The target is a WXG100 family type VII secretion target from Clostridia.

Target sequence: MAKFQVTASELKAAITDLQDKNRTFKNKVSELEQAQQALRAKWKGDANEAFNTAFQQDKDKWTTFSNLIDQYIQALQTIVQTYERAEDTNTSTARTRSY

Starting binder sequence: SDEELIELGKEIIDLQEEQQSFAEFLIKQIEALEKVATEEIKKKLEKIKERIREISEKYEKTAKKLRKLVKEEEKEEKQ

A model of the two together, with the target as the first chain:
């Protein structure tokens, strides 16, 4: 098996990227919900009602997906904390000696 | 109007495609991390990966229905 090494810095960059992607995704969901509700208020018809039903089914799934991303980010943060404790111990030891 | 509904439908389809691409990215990243994760973290990652796959399968079903609705509205608009 090839050696796989991930640093705390690389994980922090991945976490930031995921947070940005998830924020953008959540914002797009919110914008679509607002647009859908505005259209529903203005327009009546069988096609609009079928569309609204499909949208309502998708909204819950999008919310669930963004929550799964948050859970994944929390798992990555746990890994970072482990790496940071090892790095901080080495850095703190060096600083204490260097007074 | 029909044009506003079609435009909203296309934006929703784009978001569905973005969600699927994001899910594929996450699964690949999780699988790479599983190779180096502790057993406890690996169990957590496996549960997250399984739920991502479940949501992706449910999206495929509803995405087909929404695409049909958008295409039917486009046909009526051209008539």

All structures and binding effects here are computed, and it would take experiments to confirm them.

When F22Y is introduced into the binder, the predicted complex is weaker. Both rings sit against the target's L18, K21, F65 and I69, so no lost contact explains it. Tyrosine's hydroxyl may be costly to bury in such oily surroundings.

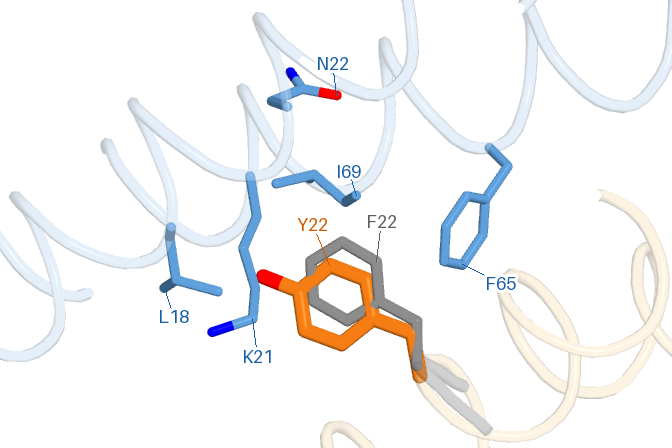
Binder swap F22Y near the target's L18, F65 and I69, with the old side chain gray, the new one orange and target residues blue. These views use one predicted model apiece and draw its polar contacts as dashes; the text counts only contacts that most of the models share.

Let's talk about R51I, in the binder's second helix. It badly hurts predicted binding. Arginine lies against the target's L68, while with isoleucine no reliable binding arrangement emerges. The site may need a long, flexible chain with a polar tip, but that is a guess.

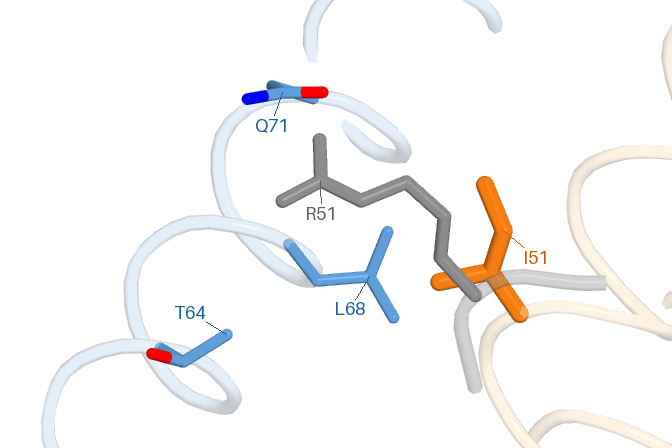
R51I with the target's T64, L68 and Q71.

D2E seems to leave predicted affinity about intact. At the start of the binder's first helix, either acid rests against the target's W43, and the extra length adds no new partner. The starting binder remains the working design.

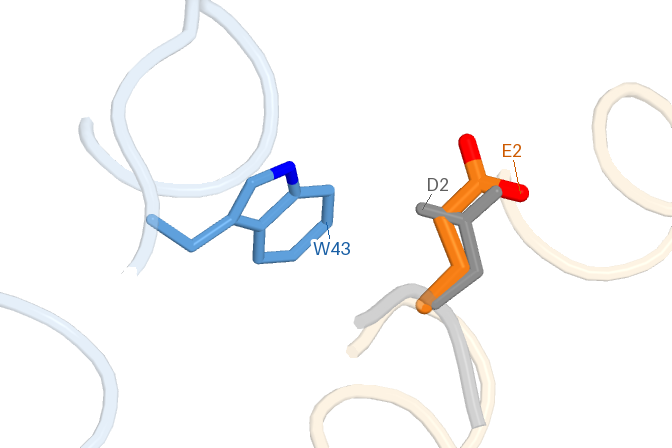
D2E beside the target's W43.

With L15I, the modelled complex is weaker. This first-helix leucine nestles among the target's F25, K28, V29, L32 and W62. Isoleucine loses V29, and smaller contacts shift elsewhere. It is just as greasy but branches closer to the backbone, which probably fits this hollow less well.

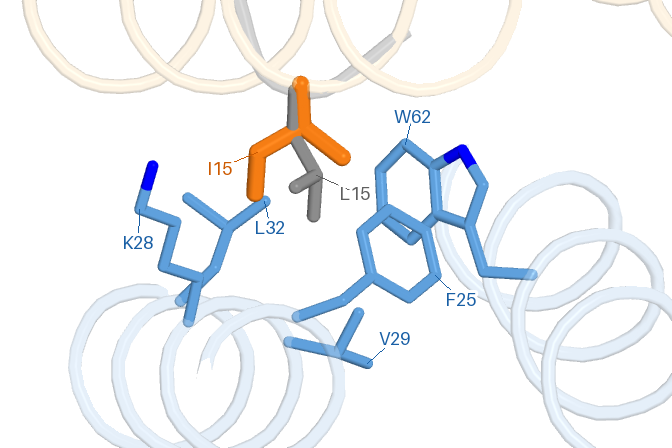
L15I among the target's F25, K28, V29, L32 and W62.

Next is E18D, which makes little difference to predicted binding. The shorter acid still forms the first helix's salt bridge with the target's K28, whose flexible chain can presumably adjust. Elsewhere, binder I48 loses touch with target Q71, at no apparent cost.

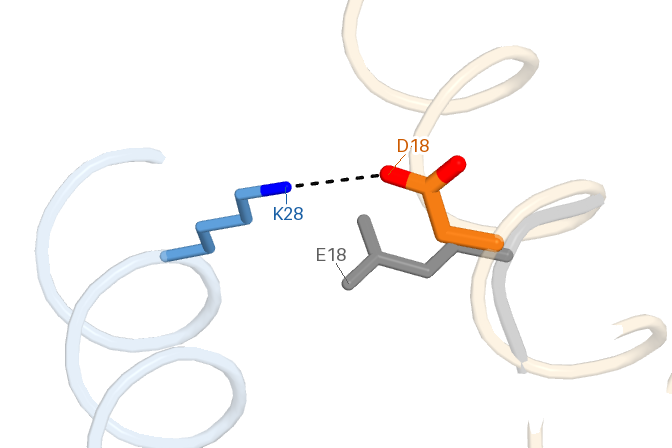
E18D facing the target's K28.

L5F appears to leave computed affinity much as it was. Leucine, early in the first helix, touches the target's L39, W43, A47 and F51, while phenylalanine keeps only L39 and F51. The broader ring may make up for the partners it drops, but it earns no place in the working design.

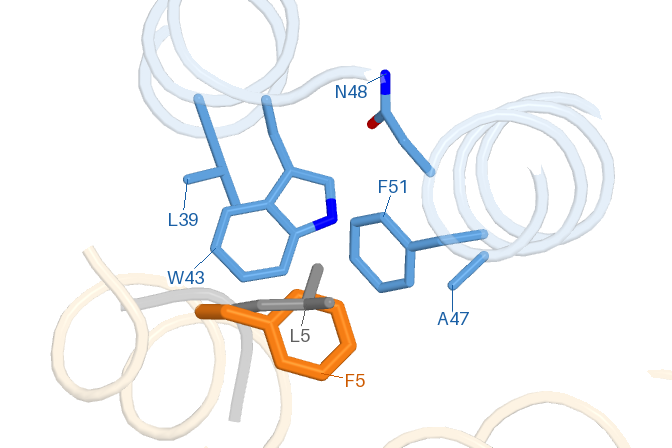
L5F near the target's L39, W43, A47 and F51.

When I55G goes in, the predicted complex is about as tight as before. The second helix gives up its contact with the target's T64, and the hydrogen bond to target W62 passes from binder Y59 to binder Q19. Glycine usually destabilizes helices, so the tolerance suggests that this side chain adds little at the interface.

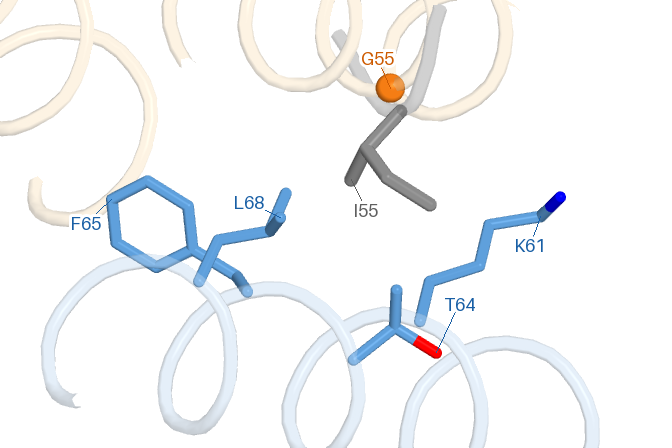
I55G with the target's K61, T64, F65 and L68.

Consider E73Q, late in the second helix. It hardly changes predicted binding. Glutamate leans on the target's A47, and glutamine only grazes it. Alanine offers no charge to pair with, so neutralizing the acid probably sacrifices little.

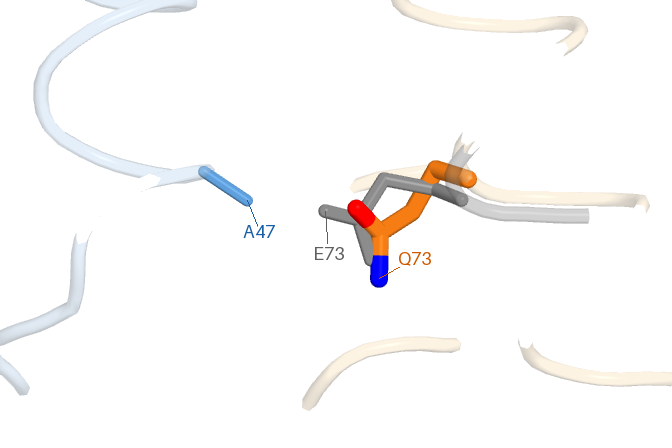
E73Q beside the target's A47.

F22L seems to diminish predicted affinity sharply. The binder shifts on the target, and leucine ends up against T24 and F25, away from the L18, K21, F65 and I69 site that held the ring. Farther along the helix, binder I12 loses target W62. Taken with the tyrosine result, this suggests an anchor that needs a large, wholly nonpolar ring.

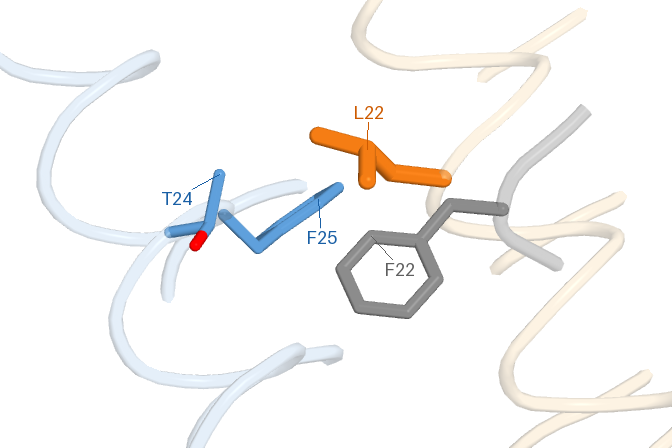
F22L near the target's T24 and F25, with the old binder overlaid on the new pose.

With I48V in the second helix, the computed complex is weaker. Isoleucine touches the target's Q71 and Y72, and the smaller valine keeps only Y72. The Q71 contact also vanishes harmlessly with E18D, L5F and E73Q, so its loss is a poor explanation. Looser packing around Y72 or within the binder is possible, but the contacts don't settle it.

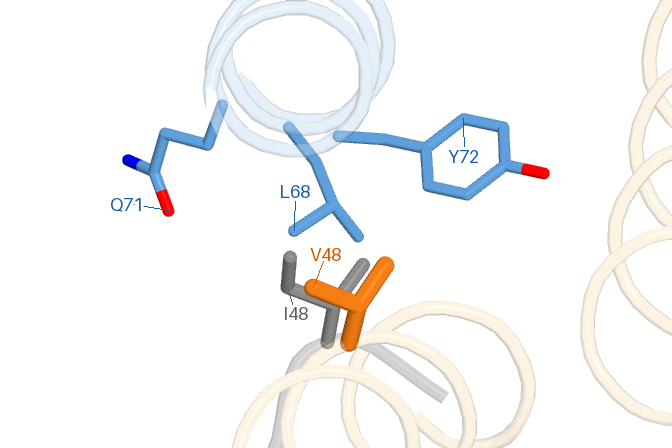
I48V with the target's L68, Q71 and Y72.

Let's talk about Q29I. It greatly hurts predicted binding. This first-helix glutamine both rests on the target's Y72 and hydrogen-bonds to it. Isoleucine cannot make that bond and instead meets the target's A14, I15 and L18 in a rearranged complex, where binder A23 and L26 both lose target F65. The polar contact may help hold the helix in register.

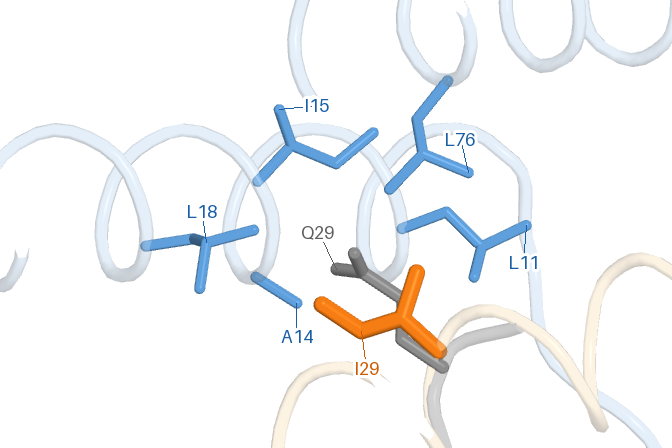
Q29I near the target's A14, I15 and L18, with the old binder overlaid on the new pose.

I12L appears to lower predicted affinity. From the first helix, isoleucine reaches the target's L32, F51, F55 and W62, whereas leucine keeps only L32 and F55. The two side chains are the same size, so shape is the likely issue, with leucine covering less of this aromatic patch.

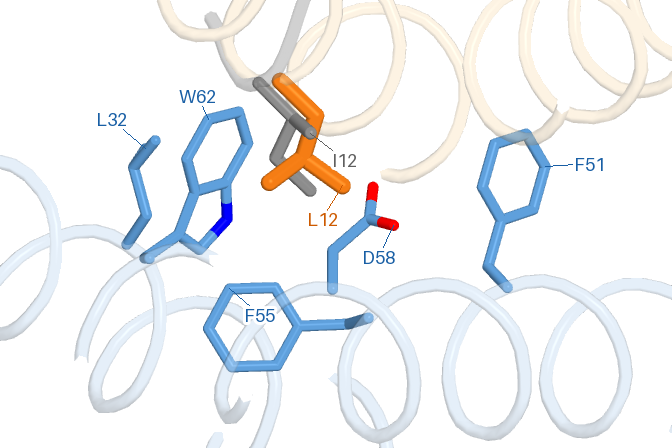
I12L among the target's L32, F51, F55 and W62.

When Q29L is introduced, the modelled complex is far weaker. The hydrogen bond to the target's Y72 disappears again, and leucine touches A14 instead. Binder L26 leaves the target's F65, I69 and Y72 for L18. Two differently shaped hydrophobic residues now give the same outcome, which points to glutamine's amide as the useful feature.

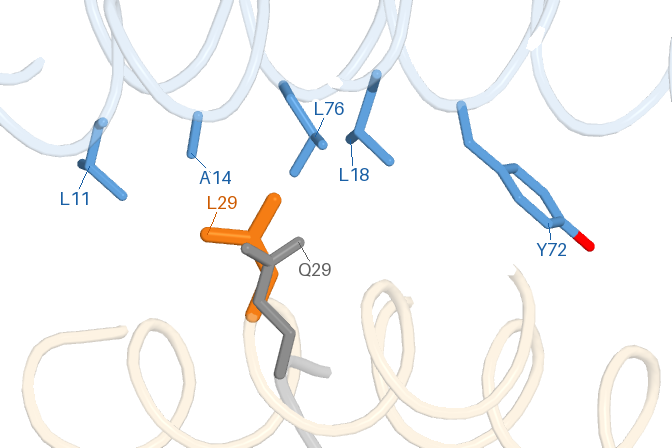
Q29L with the target's A14, L18 and Y72.

Now for K58A, in the second helix. It leaves predicted binding essentially unchanged. Alanine still touches the target's K61, as lysine did, so the long chain and its positive charge look dispensable.

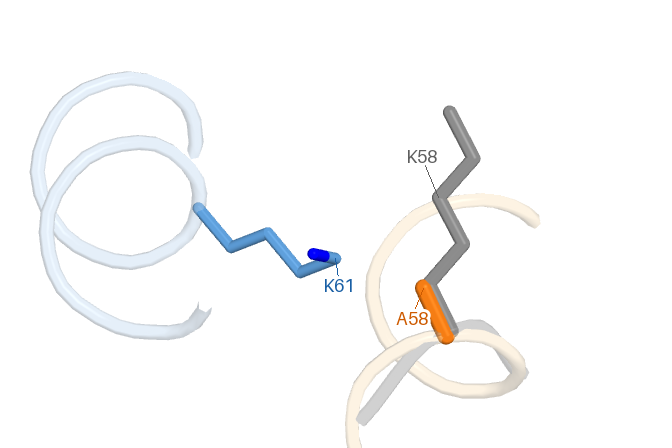
K58A beside the target's K61.

E11K seems to leave computed affinity intact. Both versions of this first-helix residue lie against the target's L32. That contact probably uses the carbon stem of the side chain, which would explain why reversing the charge matters so little. The working design is still the starting binder.

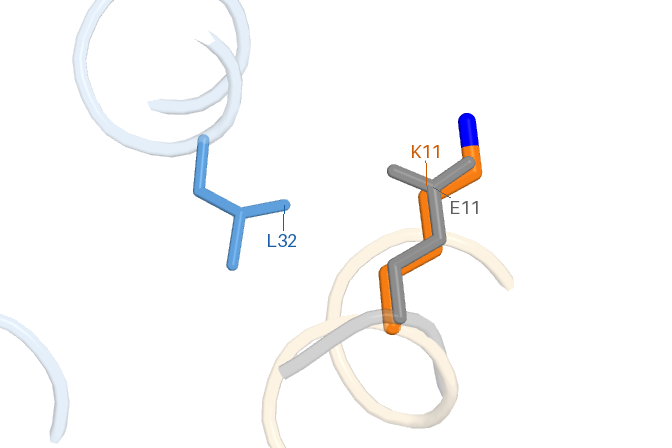
E11K beside the target's L32.

When L8F is introduced, the predicted complex is tighter. Leucine in the first helix touches the target's A35, Q36 and F51. Phenylalanine keeps those and adds L32, L39 and F55, while neighboring binder L5 lets go of L39. The ring likely fills hydrophobic space that leucine left open. This swap joins the working design.

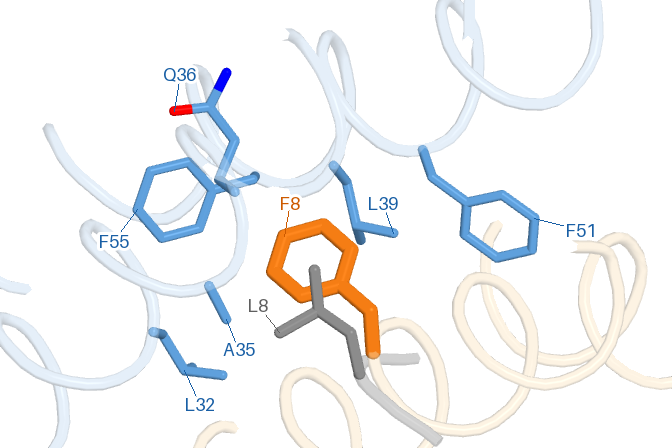
L8F among the target's L32, A35, Q36, L39, F51 and F55.

Let's talk about E4N, made with F8 in place. It does little to predicted binding. Glutamate's salt bridge with the target's K42 is lost, and asparagine merely brushes L39. A charge pair near the end of a helix may be worth little when water competes for both partners. The working design keeps E4.

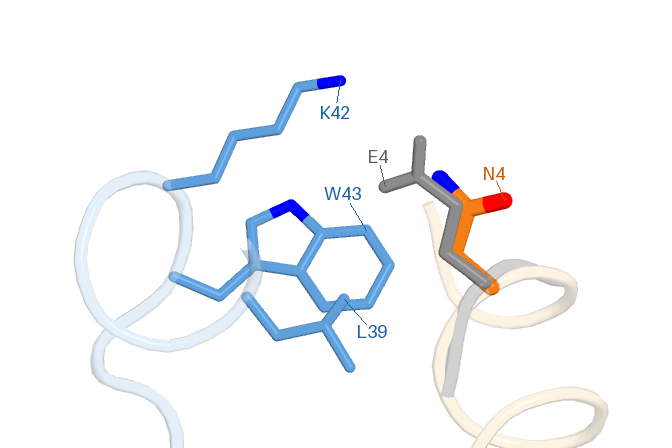
E4N with the target's L39, K42 and W43.

I12M seems to enhance predicted affinity. In the working design, isoleucine touches the target's L32, F55 and W62. Methionine holds on to these and extends to A54 and D58, although binder E11 loses its contact with target L32. The long, unbranched chain can probably follow this surface while retaining W62, which leucine gave up in the earlier background. This swap is kept too.

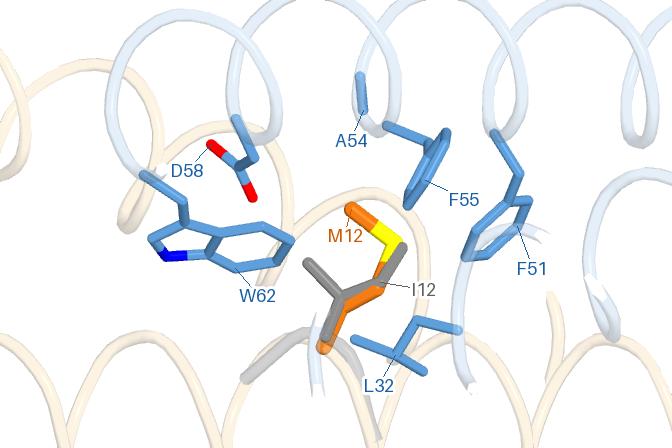
I12M with the target's L32, A54, F55, D58 and W62.

The best design overall combines L8F and I12M, and is predicted to bind far better than the starting binder, with a confidently modelled interface.

Final binder sequence: SDEELIEFGKEMIDLQEEQQSFAEFLIKQIEALEKVATEEIKKKLEKIKERIREISEKYEKTAKKLRKLVKEEEKEEKQ

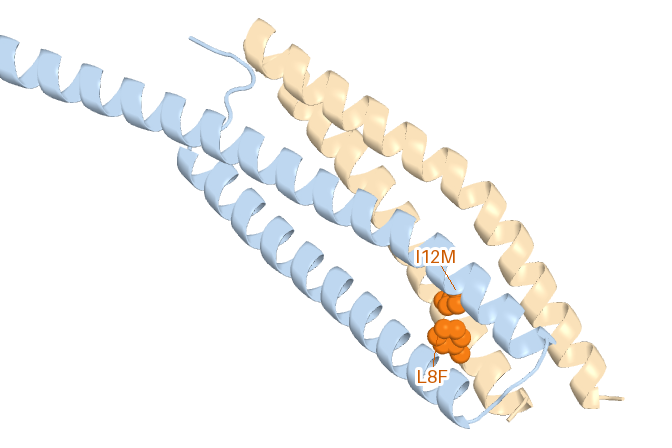
The final complex, with the target pale blue, the binder pale orange and the L8F and I12M side chains as orange spheres.

The predictions favor a binder whose first helix lays well-fitted hydrophobic side chains along the target. Phenylalanine at binder position 8 and methionine at 12 together cover the patch around the target's L32, F51, F55 and W62. Leucine is preferred to isoleucine at 15, and phenylalanine at 22 suits the site formed by the target's L18, F65 and I69. At 29, the preference is for glutamine, with its hydrogen bond to target Y72. On the second helix, the predictions favor keeping I48 and R51, though the reasons are less clear.

Binder positions 2, 4, 5, 11, 18, 55, 58 and 73 each tolerate the one swap tried, with no clear predicted gain. The changes to avoid in these models are leucine at 12, isoleucine at 15, tyrosine at 22 and valine at 48, and above all leucine at 22, isoleucine or leucine at 29, and isoleucine at 51. Extra hydrophobic bulk appears to pay where it fills available space, and to cost dearly where it replaces a well-placed polar residue.